# Reading a minibinder's interface with a cyanobacterial response regulator

The starting design is a 67-residue, three-helix minibinder set against a response regulator from Cyanophyceae, possibly just one domain of that protein.

Target sequence: MKENCNLQCCLKHPIVLAVDDDEDNLELLTQLLQFVECSFITAEDGETAINLAQQYHPDMILLDMMLPGISGVEVVKSLQKNPRTKDIPIVAVTAITRAECQQRFLEGGCLECVTKPYSIDELENLIRYYLSSKN

Starting binder: QPVRFSEDDREEMRRLLRWIVENRSSKQARRRFRELTARFYEERGLIGPRARARRLRRLLRRAARAQ

Structure prediction before any mutation:
């Protein structure tokens, strides 16, 4: 049981899915998430991110828009087409301006953009905002 | 259950996070950040988020194979 502590034991809501192909960026994000009252899971590519979102229904997604393979844009489109994931808030972390990010993602109210470099305090506040609105 | 940290612990980690964001282009700084965070958890007898992420990936692989 403990070795097979199922994902239900270890993975309690609220859940944040962090997606970034750079290990150092994921390390930073997981350190930040450590101080928020949440569970978190990570993905290093878009396909994995889509699968985890469909399987575990995170309460929000932190998504790097510059992914190898399928792009962050394709990830957002895929999640928004699926009724099981379309309502999950996605915070896009990106090098482009917020206005350009919003222009590229016209669907739903579930996408927000954060421009690099970001303030740690501002990102933490954003995460807490979306997690508190879940229930 | 979330890991509980003292206020001093939280402030120490936040200081490290602010520092690495300002120095993210430096490979030396990135390596130092990983070393400092690993020490932070080891000194407190805790499992860091990197180790937890690795454990979770193992669980996810096992769950996928069981399907």

Every structure here, and every gain, loss or tie, is a computational estimate rather than a measurement.

The binder's first helix lays Met13, Leu17, Ile20 and Val21 across a largely hydrophobic target patch that includes Leu28, Leu32, Phe35 and Ile120. Its second helix meets target Asp24 and Gln31, and its third runs along the strand carrying target Phe40 and Ile41. Each trial makes one swap in the binder, starting from the best design so far.

## Trial 1: Val21Glu

Would Val21Glu outcompete the starting design for the target?

Result: Plausibly not; they are predicted to be evenly matched. In the first helix, glutamate rests against target Ile120 as valine does. Its carbon stem may supply enough nonpolar surface to stand in.

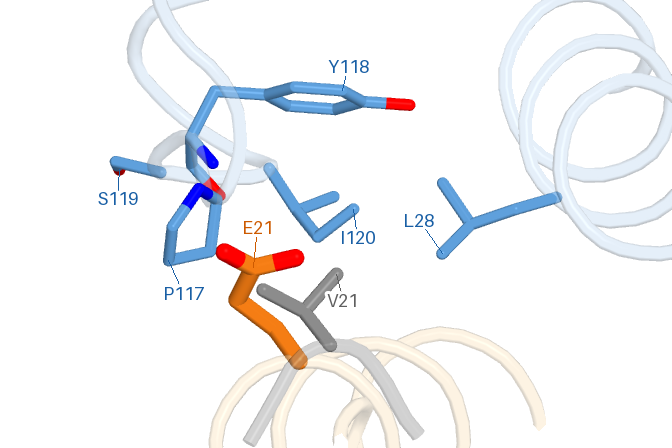
Val21Glu near target Leu28, Pro117 and Ile120, with the old side chain gray, the new one orange and target residues blue. Each close-up shows one of several predicted models, with close polar atoms joined by dashes; the text goes by what most predictions agree on, which may be fewer bonds.

## Trial 2: Pro49Val

Does Pro49Val weaken predicted binding?

Result: Yes, it does. Pro49, at the start of the third helix, nestles against target Thr30, Gln31 and Phe40. The valine variant cannot be placed reliably, which suggests that hydrophobicity alone does not replace the ring.

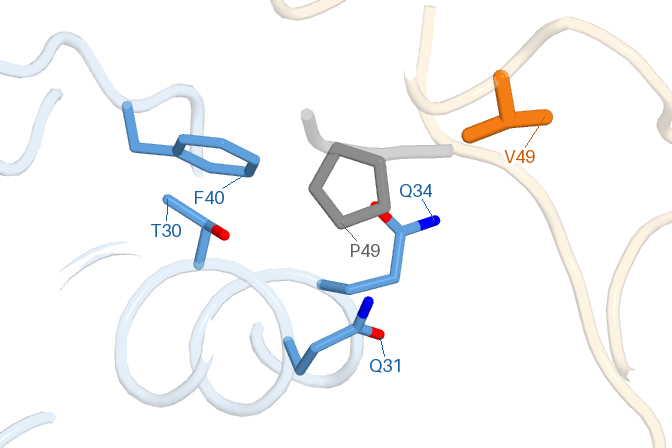
Pro49Val laid onto the earlier pose, beside target Thr30, Gln31, Gln34 and Phe40.

## Trial 3: Leu59Ala

Is Leu59Ala affinity-enhancing, affinity-reducing or affinity-neutral?

Result: Affinity-neutral, by prediction. Leu59, in the third helix, only grazes target Glu3, Cys5 and Leu7, and alanine still brushes Leu7. There seems to be little packing to lose.

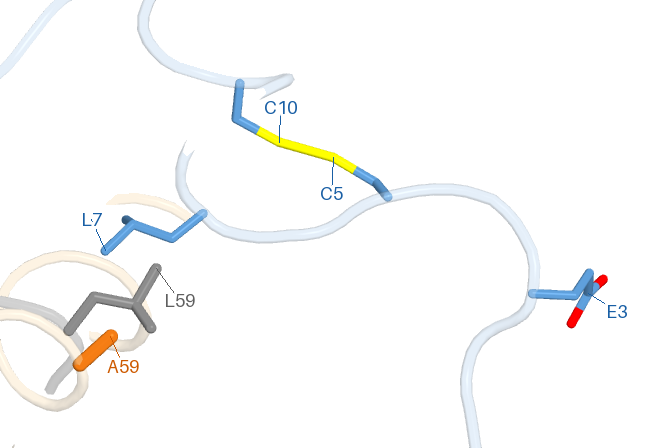
Leu59Ala beside target Glu3, Cys5, Leu7 and Cys10.

## Trial 4: Leu56Thr

Does Leu56Thr leave predicted binding unchanged?

Result: Yes, essentially unchanged. In the third helix, leucine leans on target Ile41, whereas the smaller threonine meets target Leu11. One hydrophobic contact apparently substitutes for another.

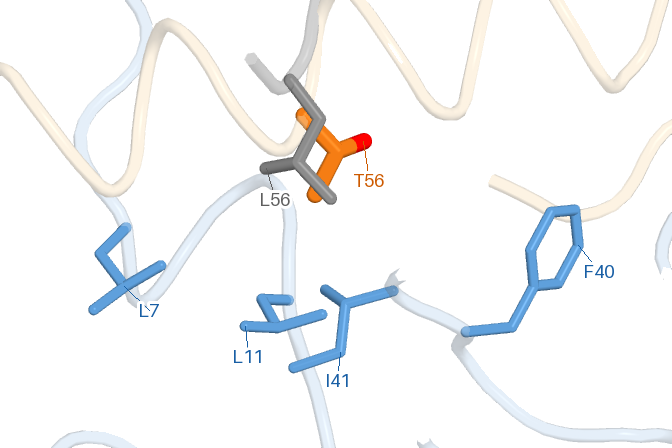
Leu56Thr among target Leu7, Leu11, Phe40 and Ile41.

## Trial 5: Arg18Tyr

Is it true that Arg18Tyr would leave binding unaffected?

Result: No, binding is predicted to drop. Arg18, in the first helix, forms a salt bridge with target Asp121, which uncharged tyrosine cannot do. The variant has no dependable modelled position, so the missing charge is a likely but unconfirmed cause.

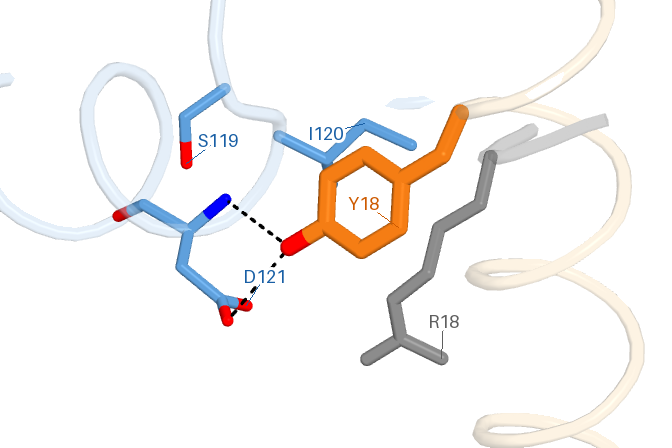
Arg18Tyr beside target Ser119, Ile120 and Asp121.

## Trial 6: Arg55Lys

Would Arg55Lys hurt the binder's grip on the target?

Result: No, predicted binding holds steady. Neither side chain makes a lasting target contact from this third-helix position, and the positive charge is preserved.

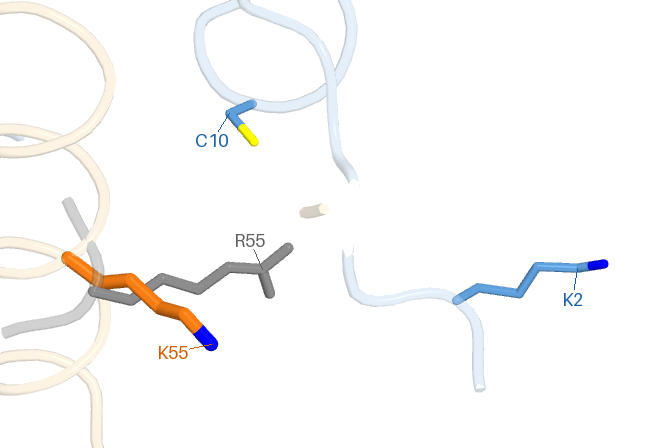
Arg55Lys with target Lys2 and Cys10.

## Trial 7: Ile20Met

Would Ile20Met outcompete the best design so far?

Result: Plausibly not; the computed outcome is about even. Both side chains reach from the first helix to target Leu28, which appears to accept either a branched or a flexible hydrophobic partner.

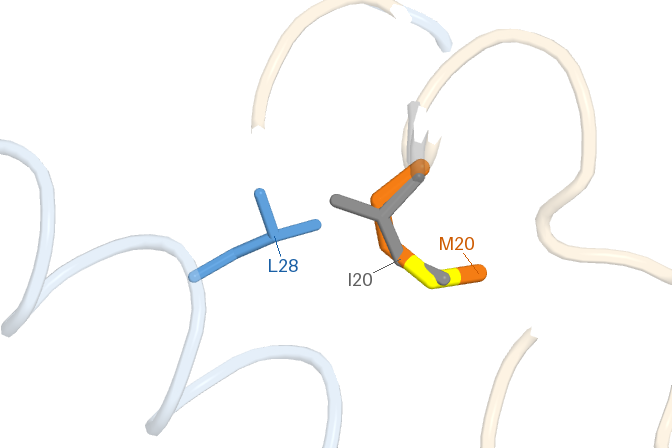
Ile20Met against target Leu28.

## Trial 8: Pro49Asn

Does Pro49Asn weaken predicted binding?

Result: Yes, it does. Polar asparagine, like valine, leaves the binder without a trustworthy placement. Proline may matter both for its fit against target Thr30, Gln31 and Phe40 and for stiffening the start of its helix.

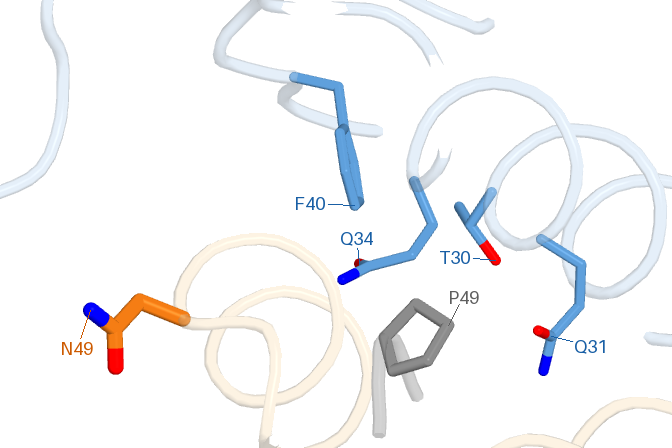
Pro49Asn laid onto the earlier pose, beside target Thr30, Gln31, Gln34 and Phe40.

## Trial 9: Leu59Lys

Is Leu59Lys affinity-enhancing, affinity-reducing or affinity-neutral?

Result: It is predicted to be affinity-neutral. Lysine gives up leucine's faint contacts with target Glu3, Cys5 and Leu7 and finds no steady partner. As with alanine, those contacts look dispensable in this design.

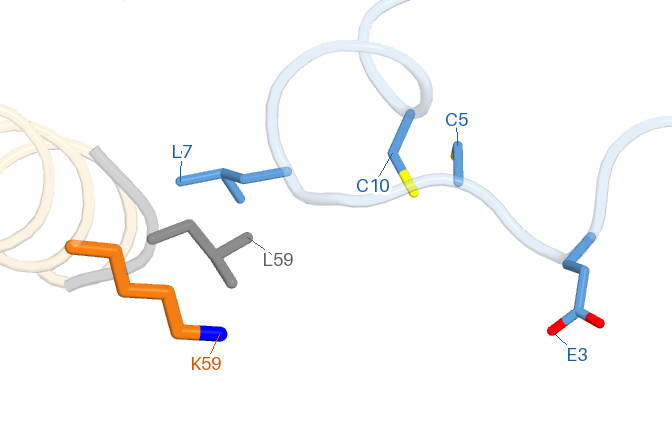
Leu59Lys near target Glu3, Cys5, Leu7 and Cys10.

## Trial 10: Leu56Ile

Does Leu56Ile leave predicted binding unchanged?

Result: No, it goes up, and the swap is carried forward. Leucine's packing against target Ile41 gives way to light contacts spread over target Cys10, Leu11, Phe40 and Ile41. Binder Arg52 also settles onto target Phe40. Isoleucine may seat the helix better by combining threonine's branching with a larger, fully nonpolar surface, though its own contacts hardly explain the gain.

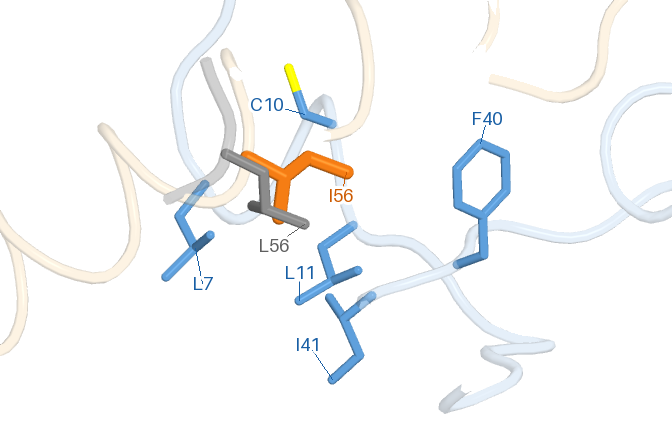
Leu56Ile among target Leu7, Cys10, Leu11, Phe40 and Ile41.

## Trial 11: Ile56Pro

Is it true that Ile56Pro would leave binding unaffected?

Result: No, binding is expected to drop. Proline keeps none of isoleucine's contacts, and the binder shifts. Its Arg52 leaves target Phe40, and its Arg57 loses a hydrogen bond to target Thr42. Lacking a backbone amide hydrogen, a mid-helix proline probably distorts this stretch.

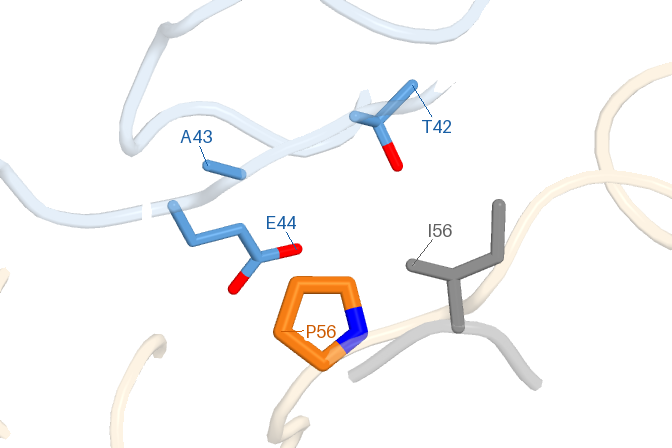
Ile56Pro, with the old binder laid onto the new pose, near target Thr42, Ala43 and Glu44.

## Trial 12: Arg34Tyr

Would Arg34Tyr hurt the binder's grip on the target?

Result: Yes, predicted binding weakens greatly. Arg34, in the second helix, forms a salt bridge with target Asp24. Tyrosine hydrogen-bonds to Asp24 and lies against target Glu27, but the binder moves, and its Phe5 and Pro49 lose contact with target Gln34 and Thr30, respectively. This acidic patch seems to call for a positive charge.

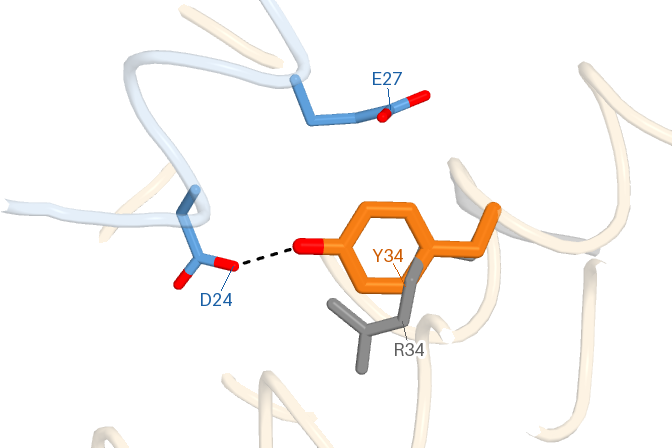
Arg34Tyr facing target Asp24 and Glu27.

## Trial 13: Pro2Gly

Would Pro2Gly outcompete the best design so far?

Result: Plausibly not; they are predicted to be on a par. Pro2, in the binder's opening loop, rests on target Glu37, which glycine only skims. This peripheral contact appears to add little.

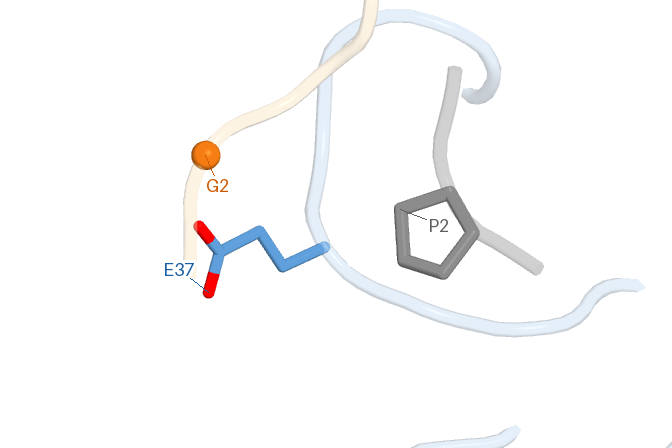
Pro2Gly beside target Glu37.

## Trial 14: Phe40Trp

Does Phe40Trp weaken predicted binding?

Result: No, it looks unaffected. The binder's Phe40, in the second helix, sits against target Phe35, and tryptophan does the same. The larger ring seems to fit without offering an advantage.

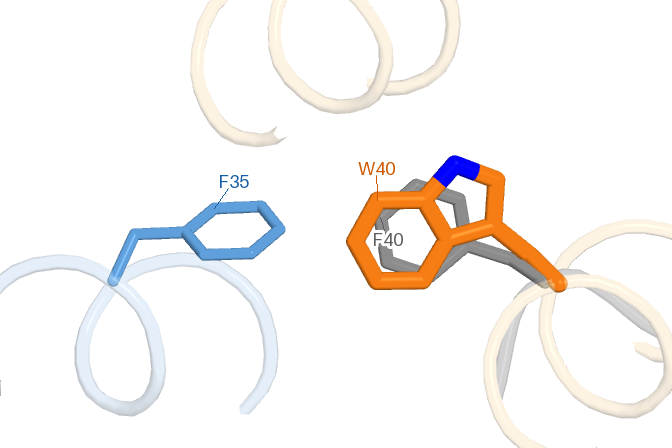
Binder Phe40Trp against target Phe35.

## Trial 15: Tyr41Phe

Is Tyr41Phe affinity-enhancing, affinity-reducing or affinity-neutral?

Result: Affinity-reducing, by prediction. Both rings extend from the second helix to pack against target Gln31 and Gln34, but only tyrosine hydrogen-bonds to Gln31. Because the swap removes just a hydroxyl, that bond is the likely source of the difference, although binder Pro2, Arg52 and Arg57 also lose contacts.

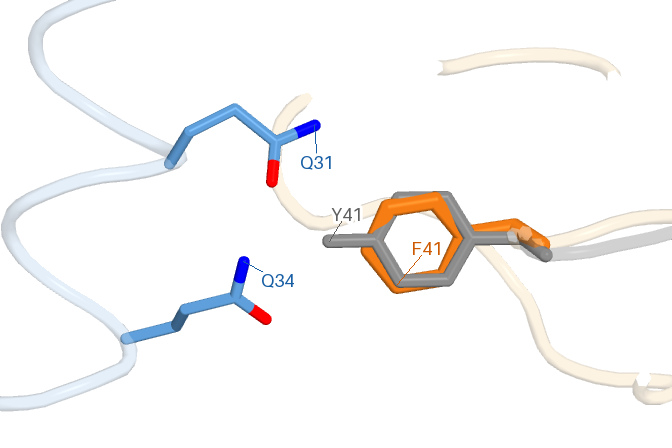
Tyr41Phe, with the old binder laid onto the new pose, beside target Gln31 and Gln34.

## Trial 16: Leu59Glu

Does Leu59Glu leave predicted binding unchanged?

Result: No, it goes down. With Ile56 in place, Leu59 now packs against target Asn6, Leu7 and Cys10, while glutamate merely brushes Leu7. Lost packing or repulsion from nearby target Glu3 could be responsible. The harmless alanine and lysine swaps were made before Ile56, so these explanations cannot be separated.

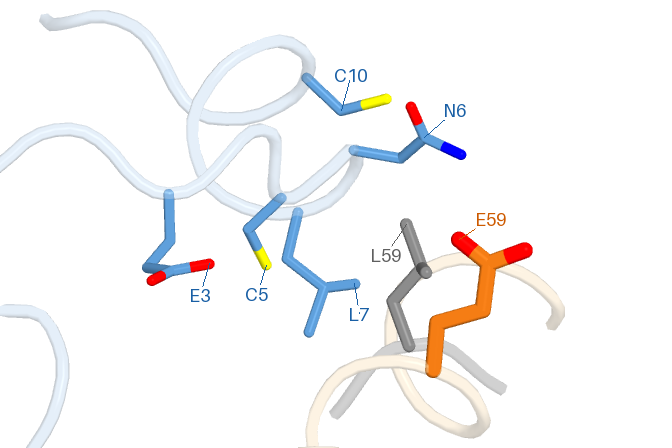
Leu59Glu near target Glu3, Asn6, Leu7 and Cys10.

## Trial 17: Ala53Glu

Is it true that Ala53Glu would leave binding unaffected?

Result: No, binding is predicted to rise, and Glu53 joins Ile56 in the best design so far. From the third helix, alanine scarcely reaches target Phe40 and Thr42. Glutamate stretches along target Phe40, Ile41 and Thr42, hydrogen-bonding to both the backbone and side chain of Thr42. Its length and carboxylate appear well matched to this strand.

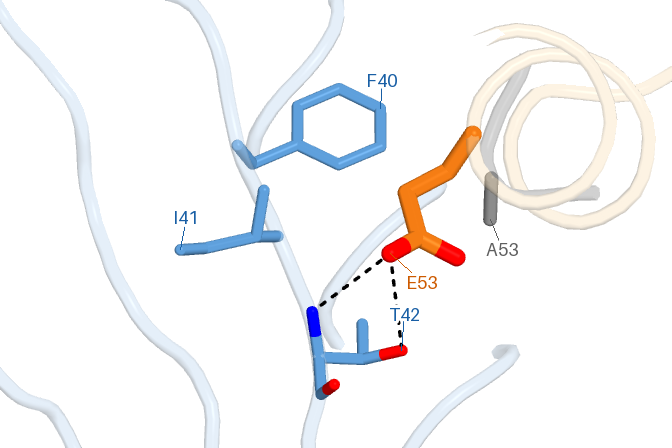
Ala53Glu along target Phe40, Ile41 and Thr42.

## Trial 18: Ile47Pro

Would Ile47Pro hurt the binder's grip on the target?

Result: No, it improves the predicted grip and is kept. Ile47, in the loop before the third helix, has no stable target contact. With proline, the backbone here hydrogen-bonds to target Gln34. Binder Arg52 also bonds to the backbone of target Cys38 and regains contact with target Phe40. The ring plausibly holds the loop in a favorable shape.

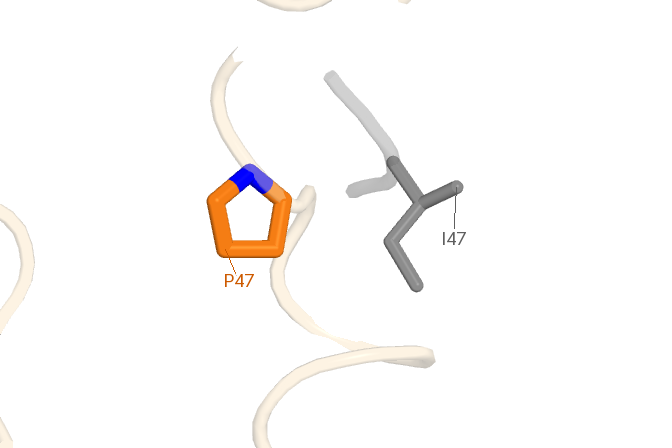
Ile47Pro, with no target residue close enough to be drawn.

## Trial 19: Arg24Gln

Would Arg24Gln outcompete the best design so far?

Result: Plausibly not; the prediction is a near tie, so Arg24 stays. From the loop after the first helix, both side chains hydrogen-bond to target Asn25, and glutamine also touches target Leu28. A positive charge seems unnecessary here.

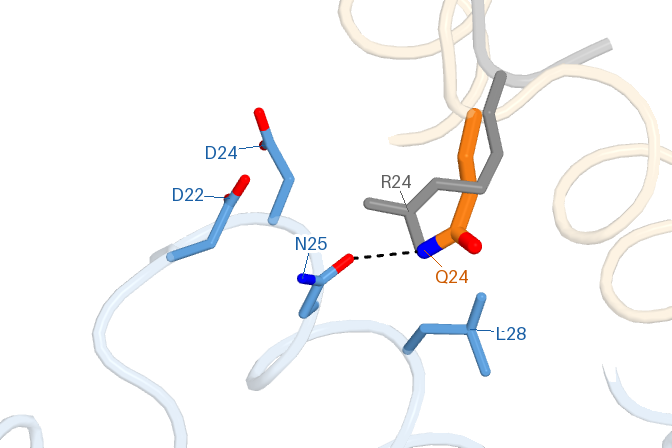
Arg24Gln near target Asp22, Asp24, Asn25 and Leu28.

## The final design

The best design overall carries Leu56Ile, Ala53Glu and Ile47Pro. It is predicted to bind far better than the starting design, with a confidently modelled interface.

Final binder: QPVRFSEDDREEMRRLLRWIVENRSSKQARRRFRELTARFYEERGLPGPRARERRIRRLLRRAARAQ

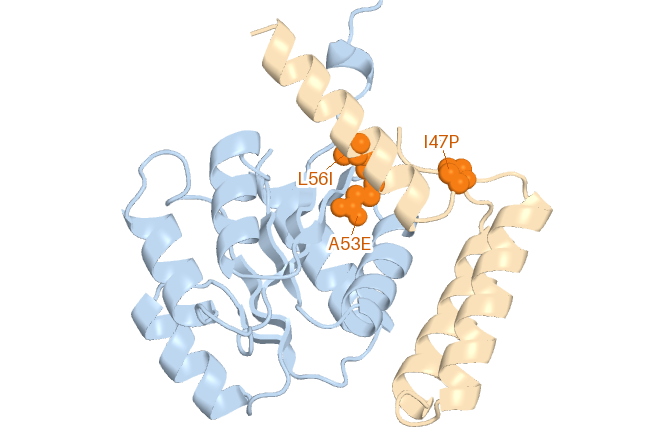
The whole final complex, with the target pale blue, the binder pale orange and side chains that differ from the start as orange spheres.

## What this target wants from a binder

The predictions favor a binder that covers the target's hydrophobic patch and pairs with the acids around it. Binder Phe5, Met13, Leu17, Ile20 and Val21 supply much of that cover, with some latitude at positions 20 and 21. Arg18 and especially Arg34 provide positive charge opposite target Asp121 and Asp24. Binder Tyr41 is favored for its hydroxyl, which reaches target Gln31.

Toward the target's strand, the predictions favor proline at binder positions 47 and 49, a long hydrogen-bond acceptor such as glutamate at 53, and branched, nonpolar isoleucine at 56. Binder positions 2, 24, 40 and 55 accept the substitutions tried.

They disfavor trading Arg18 or Arg34 for tyrosine, removing the Tyr41 hydroxyl, replacing Pro49, putting glutamate at 59, or interrupting the third helix with proline at 56.